User: The target is a PqqD family protein from Chloroflexota: MNDIDLRRPVHHSSTASRVFGSDAVVISPAENMVRMLNPVGSRIWQLANGTNSLEDIAVILTQEFEVELPHARQSVAGFVEDLVERDLLEWSES

The starting binder is a nanobody: QVQLVESGGGLVQPGRSLRLSCAASGYTFIGGTWAWYRQAPGKQRELVASINENIAIAYADSVKGRFTISRDNGKNTVYLQMNSLKPEDTAVYYCNVGRNKYWGQGTQVTVSS

The two are predicted to dock like this:
Amino acid sequence: MNDIDLRRPVHHSSTASRVFGSDAVVISPAENMVRMLNPVGSRIWQLANGTNSLEDIAVILTQEFEVELPHARQSVAGFVEDLVERDLLEWSES
Amino acid sequence: QVQLVESGGGLVQPGRSLRLSCAASGYTFIGGTWAWYRQAPGKQRELVASINENIAIAYADSVKGRFTISRDNGKNTVYLQMNSLKPEDTAVYYCNVGRNKYWGQGTQVTVSS
Repeated sequence: MNDIDLRRPVHHSSTASRVFGSDAVVISPAENMVRMLNPVGSRIWQLANGTNSLEDIAVILTQEFEVELPHARQSVAGFVEDLVERDLLEWSES
Repeated sequence: QVQLVESGGGLVQPGRSLRLSCAASGYTFIGGTWAWYRQAPGKQRELVASINENIAIAYADSVKGRFTISRDNGKNTVYLQMNSLKPEDTAVYYCNVGRNKYWGQGTQVTVSS
């Protein structure tokens, strides 16, 4: 029913981040914003390394957290697309 | 159809608090991002705070430590608690959902003696 999303996110070169335990902070100088990520967000951020597709990330989340795959797909897509629009992530390509 | 209704704005003295609310109808999205923007006269609209489910929360540097965004999924409502208000916070505050897709009409916040 839902399409499998094979796009591969990677950190935008202009971002700075730091992982603290299970959480993370991402700094967005272009926006003058500070973004706090909970354990799920921190994990998605870490897996966004250019080699994992959105589907890969969603599957990994179902293995590590109490979440069903359809929900994980929606959460990953929403989070990653928001960060790409804000130049914190970008799509790794061709 | 998605409708967003902001409330809670008003005129307050510096140092006081206000709590803004944004209630949505026709929209329930677990993976979505809710945001508060503001626009002062003669200035560009700027992002103040955002919340993506419980995954990510962001604040503008100018409001960090004073403002808190929160969400009540059961009421399909997002809040902005604004403490220690300053004259520089004077603006129309807009609720946004869906990365600039849906906007409320705005609520005026004026911080002045």

Where do they meet?

Model: The nanobody's CDR2 pairs backbone to backbone with the target's strand around Val34 and Met36, while other side chains reach the target helix running from His71 to Arg86. Numbering is sequential along each chain, not an antibody scheme. All structures and effects here are computed predictions about the interface, not measurements.

User: The first candidate has N52W and A58E in CDR2. Asn52 grazes the target's Gly78 and Phe79, and Ala58 rests against its Arg35. What happens?

Model: Predicted affinity decreases sharply, and no reliable bound arrangement emerges. Tryptophan may be too bulky, or glutamate may crowd the paired strands despite the nearby positive charge.

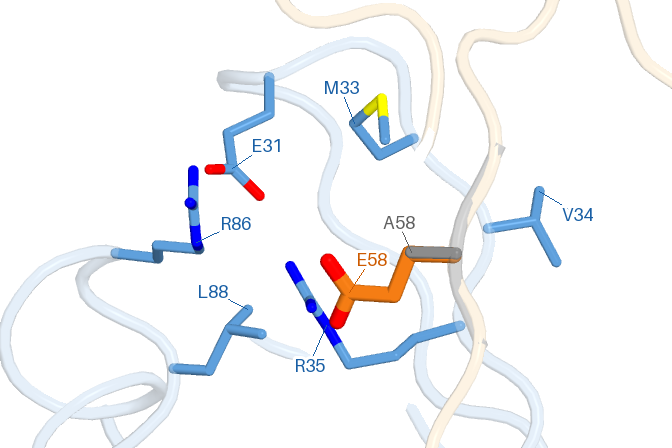
A58E overlaid on the parent's pose near target Met33, Val34 and Arg35, with the old side chain gray, the new one orange and target residues blue. Here and below, any dashes link polar atoms that lie close in one sampled model; a bond that most other predictions lack is treated as absent in the text.

User: What about Y59D with R99K? Tyr59 pairs with the backbone of target Val34, and Arg99, in CDR3, forms salt bridges with target Glu81 and Glu85.

Model: Computed binding goes down steeply, leaving the placement uncertain. Aspartate is a poor strand former, and lysine keeps arginine's charge without its flat head, so either could contribute.

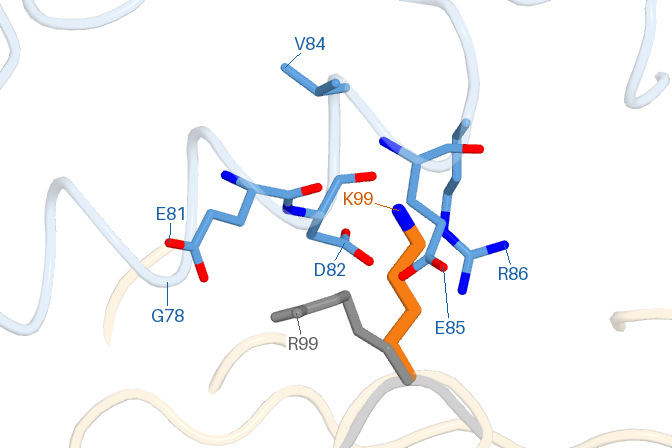
R99K overlaid on the parent's pose near target Glu81, Asp82 and Glu85.

User: And I55K with A58F? Ile55 touches target Val40 and Phe79 and bonds through its backbone to Asn38; Ala58 lies against Arg35.

Model: There is a large decrease in predicted affinity, with no dependable complex. Lysine brings charge to a greasy patch and phenylalanine adds bulk, both plausible costs.

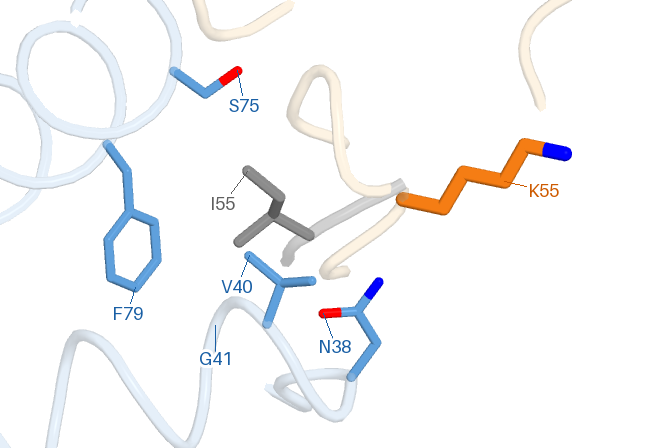
I55K overlaid on the parent's pose near target Asn38, Val40 and Phe79.

User: Next come S50T and E53I in CDR2. Ser50 brushes target Arg35, while Glu53 hydrogen-bonds to target His71 and Ser75.

Model: Computed binding goes far down, and the docking becomes unreliable. Isoleucine cannot make glutamate's side-chain hydrogen bonds, a possible cause, although threonine may matter too.

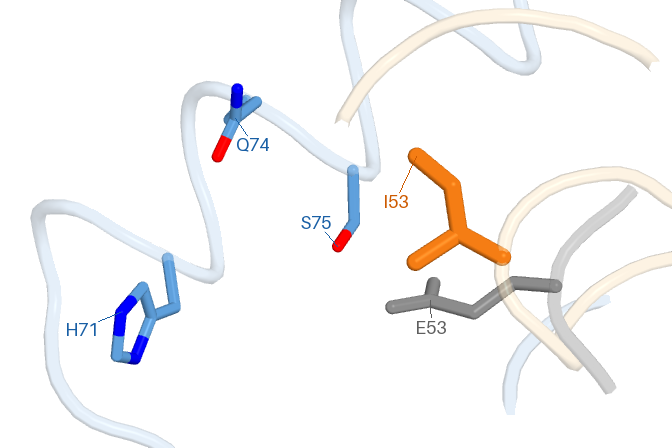
E53I beside target His71, Gln74 and Ser75.

User: How do I55F and R99E fare? Ile55 meets the target's Val40 and Phe79, and Arg99 its acidic helix face.

Model: Predicted affinity decreases greatly, without a trustworthy pose. Glutamate would face like charges, and phenylalanine may not fit isoleucine's space.

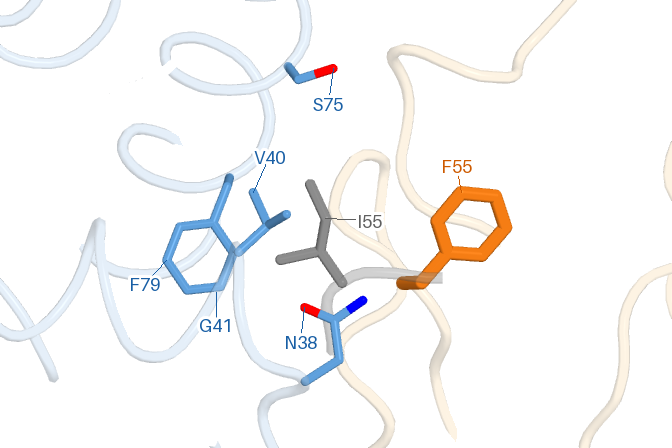
I55F overlaid on the parent's pose near target Val40 and Phe79.

User: Suppose the pair is I55L and A58I, at the contacts with target Val40 and Phe79 and with Arg35, respectively.

Model: Computed binding goes down heavily, and the nanobody's position is unresolved. Leucine remains hydrophobic, so perhaps shape matters at 55, or position 58 lacks room for isoleucine.

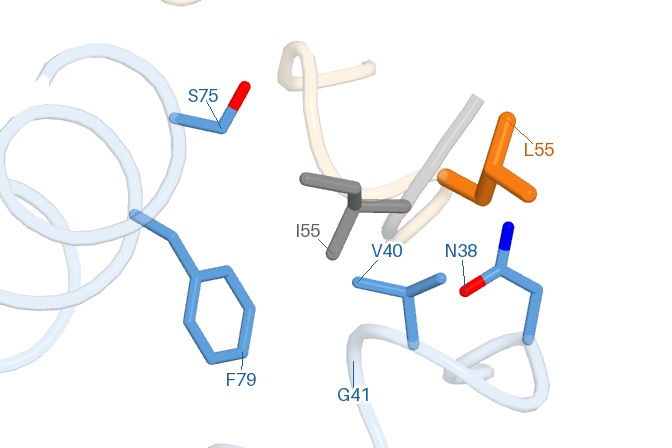
I55L overlaid on the parent's pose near target Val40 and Phe79.

User: What of N52Y with R99H? Asn52 only skims target Gly78 and Phe79; Arg99 touches Asp82 and bridges to Glu81 and Glu85.

Model: Predicted affinity increases, and this candidate becomes the parent sequence. Tyr52 lies along target Ser75, Gly78 and Phe79, hydrogen-bonding to the backbone of Ser75 and Phe79. His99 touches Asp82 but forms no salt bridges, so those are evidently dispensable here. The tyrosine probably fills space left open by the glycine, though neither substitution is tested alone.

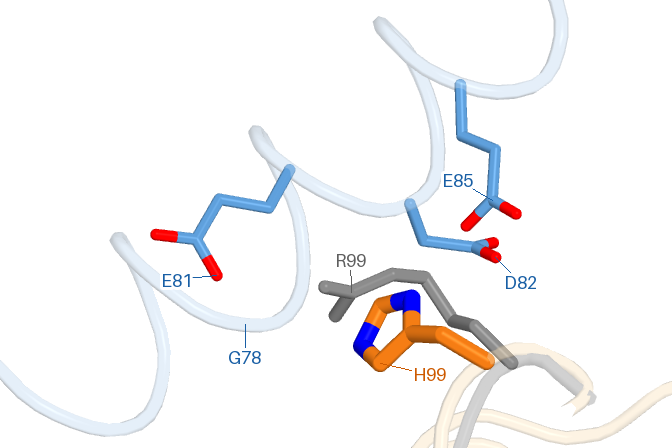
R99H beside target Glu81, Asp82 and Glu85.

User: Now take T33P in CDR1 and A56Y in CDR2. Thr33 contacts target Asp82, and Ala56 currently touches Phe79.

Model: Computed binding goes up, and both substitutions carry forward. Pro33 still meets Asp82, while Tyr56 reaches target Arg35, Leu37 and Phe79 and hydrogen-bonds to Asp82. Its ring may help by spanning strand and helix, and proline may stiffen CDR1. Binder Tyr52 shifts a hydrogen bond from Ser75 to Gly78 and now touches Asp82; Glu53 lets go of Ser75, and Ile55 of Val40.

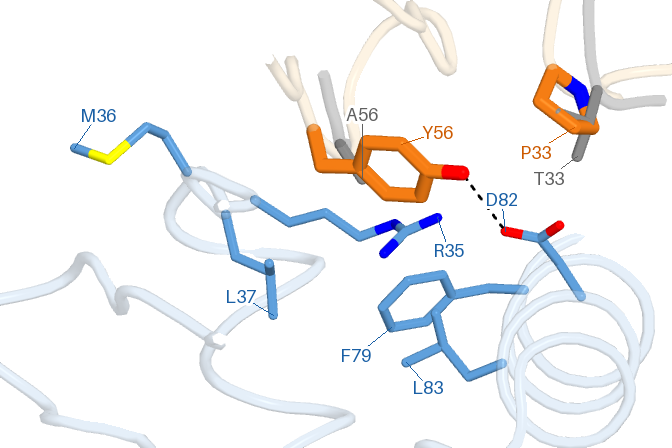
A56Y and T33P with target Arg35, Leu37, Phe79 and Asp82.

User: What do G31F and H99Y do? Gly31, in CDR1, has no lasting target contact, and His99 now hydrogen-bonds to target Asp82.

Model: They bring a steep decrease in predicted affinity and no credible pose. Tyrosine may not reproduce histidine's fit by Asp82, but the effect of each ring is unclear.

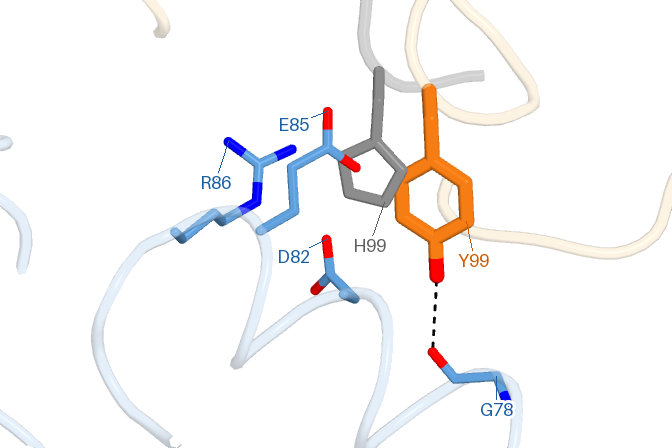
H99Y near target Gly78, Asp82, Glu85 and Arg86.

User: And N54D with H99Y? Asn54, in CDR2, makes a backbone hydrogen bond with target Asn38, and His99 bonds to Asp82.

Model: Computed binding again goes down sharply, with the arrangement in doubt. The shared tyrosine is a suspect, but so is the added negative charge beside binder Glu53.

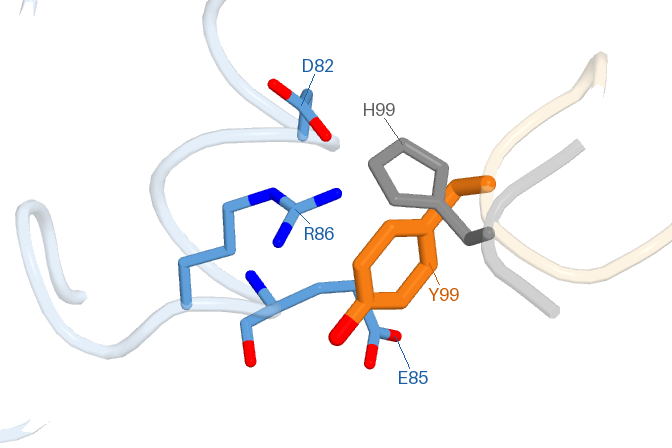
H99Y near target Asp82, Glu85 and Arg86.

User: What if G31F joins N54D? Gly31 holds no steady contact, and Asn54 has its bond to target Asn38.

Model: Predicted affinity decreases by a wide margin. Phe31 reaches target Gln74, Asp54 keeps the backbone bond, and binder Tyr52 loses touch with Asp82. These small shifts do not explain so large a drop.

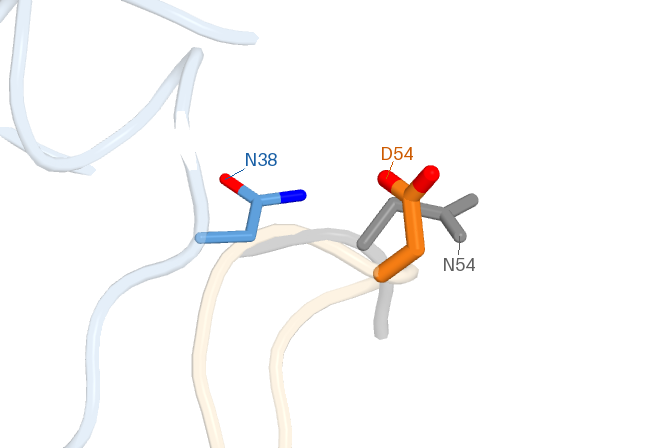
N54D beside target Asn38.

User: Consider Y56R and A58G. Tyr56 contacts target Arg35, Leu37, Phe79 and Asp82, while Ala58 touches Arg35.

Model: Computed binding goes down a long way, and no convincing complex remains. Arginine would place positive charge by Arg35, and glycine could loosen the binder's strand.

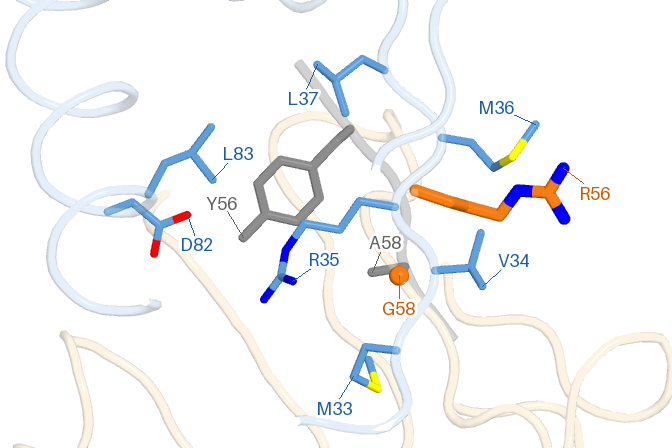
Y56R and A58G overlaid on the parent's pose near target Arg35, Leu37 and Asp82.

User: How about I55T and Y56S? Both old side chains touch target Phe79, and Tyr56 also reaches Arg35, Leu37 and Asp82.

Model: The decrease in predicted affinity is large, and the pose is uncertain. Smaller, polar side chains probably leave the hydrophobic surface around Phe79 poorly covered.

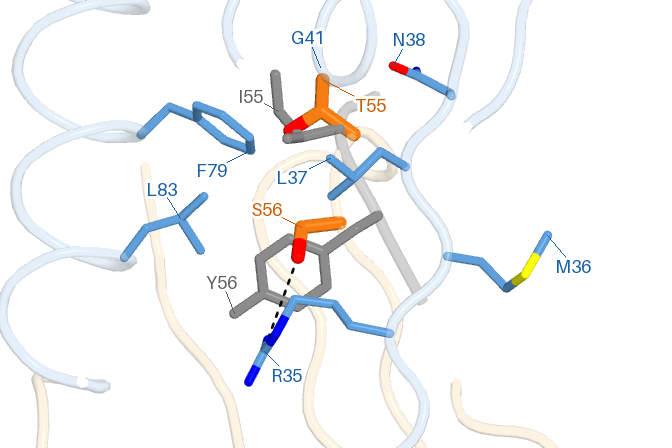
Y56S and I55T near target Arg35, Leu37, Asn38 and Phe79.

User: What happens with G31F and G32S? Neither CDR1 glycine is in steady contact with the target.

Model: Computed binding goes up, making this the parent sequence. Phe31 settles against target His71, Gln74 and Ser75, while Ser32 makes no lasting contact. Binder Tyr52 and Glu53 regain their bonds to Ser75, and Ile55 returns to Val40. Tyr52 gives up its Gly78 bond and Asp82 contact, and His99 its Asp82 bond. Since G31F also appears in losing pairs, serine may shape the loop to seat the ring, or those earlier partners may have been harmful.

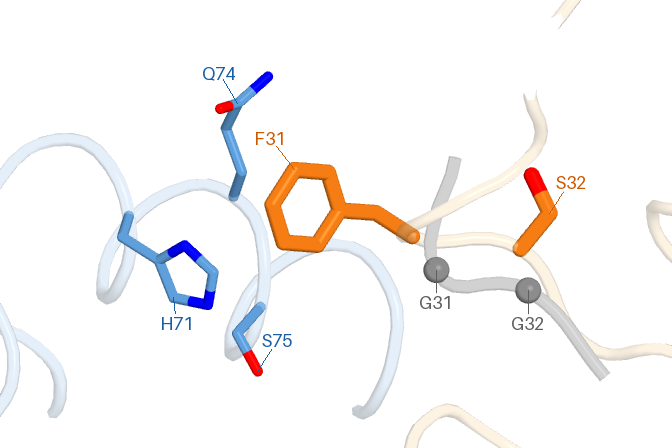
G31F and G32S near target His71, Gln74 and Ser75.

User: And H99Y with N100K, in CDR3? His99 now touches and hydrogen-bonds to target Glu85 and Arg86; Asn100 has no stable contact.

Model: Predicted affinity decreases. Tyr99 still touches both residues but hydrogen-bonds only to Glu85's backbone, and Lys100 stays uninvolved. The binder's framework Tyr37 also loses its bond to Arg86, so the larger ring may disturb that polar network.

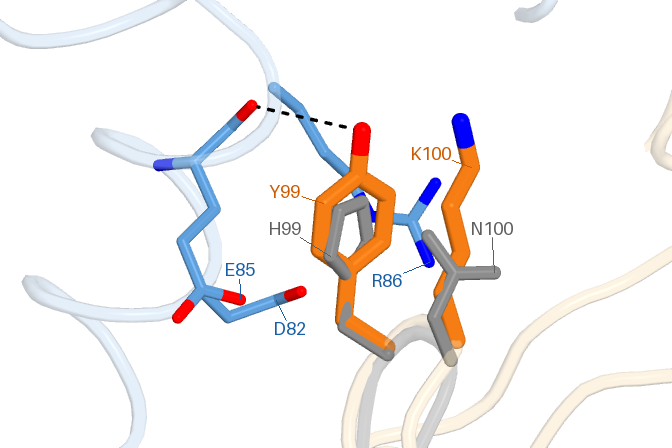
H99Y and N100K near target Asp82, Glu85 and Arg86.

User: What do N54D and H99Y do in this parent sequence, where Asn54 bonds to target Asn38 and His99 to Glu85 and Arg86?

Model: Computed binding goes down. Asp54 keeps the backbone bond, while the hydrogen bonds to Arg86 from binder position 99 and Tyr37 vanish again. That repetition points toward the tyrosine, without clearing the aspartate.

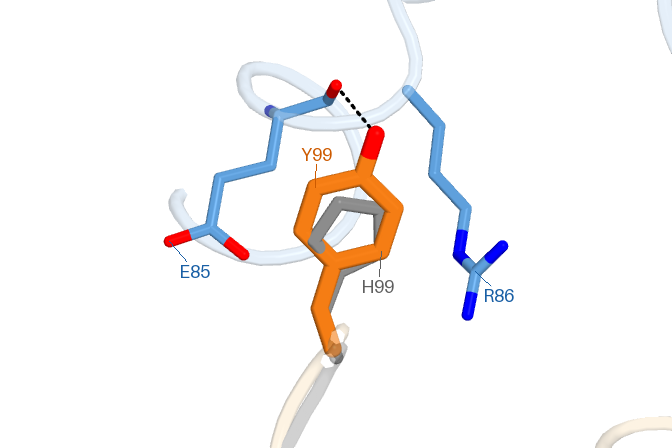
H99Y beside target Glu85 and Arg86.

User: Which design comes out best overall?

Model: The one carrying G31F, G32S, T33P, N52Y, A56Y and R99H: QVQLVESGGGLVQPGRSLRLSCAASGYTFIFSPWAWYRQAPGKQRELVASIYENIYIAYADSVKGRFTISRDNGKNTVYLQMNSLKPEDTAVYYCNVGHNKYWGQGTQVTVSS

Its predicted affinity is far above the start's, and its interface is modelled with confidence.

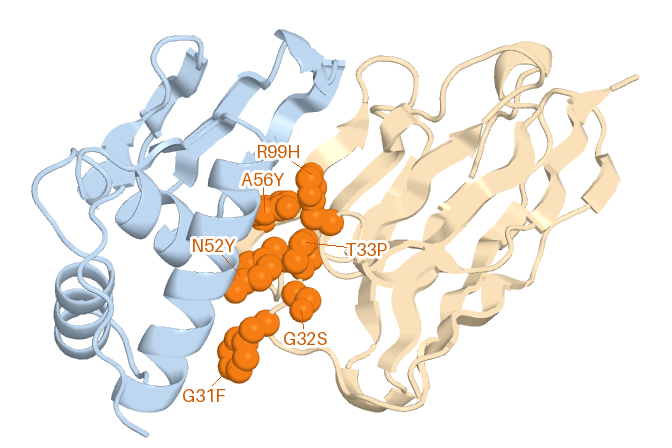
The whole final complex, with the target pale blue, the binder pale orange and side chains that differ from the start as orange spheres.

User: So what does this target want from a binder?

Model: The predictions favor a binder that grips strand and helix together. Binder Asn54, Ile55, Ile57, Tyr59 and Asp61 make backbone hydrogen bonds along the target from Asn38 to Asn32. Hydrophobic Ile55 covers target Val40 and Phe79, and small Ala58 suits the space by Arg35.

On the helix they favor rings: Phe31, accompanied by Ser32, near target His71 and Gln74; Tyr52 over Gly78; Pro33 at Asp82; and Tyr56 reaching Leu37, Phe79 and Leu83 while bonding to Asp82. Polar partners complete the site, with binder Glu53 at target Ser75, His99 at Glu85 and Arg86, and Tyr37 at Arg86.

They disfavor candidates that replace Ile55, Ala58 or Tyr56, remove Glu53 or Tyr59, or introduce Trp52, Asp54, or lysine, glutamate or tyrosine at 99. All these substitutions come in pairs, so each individual preference remains an inference.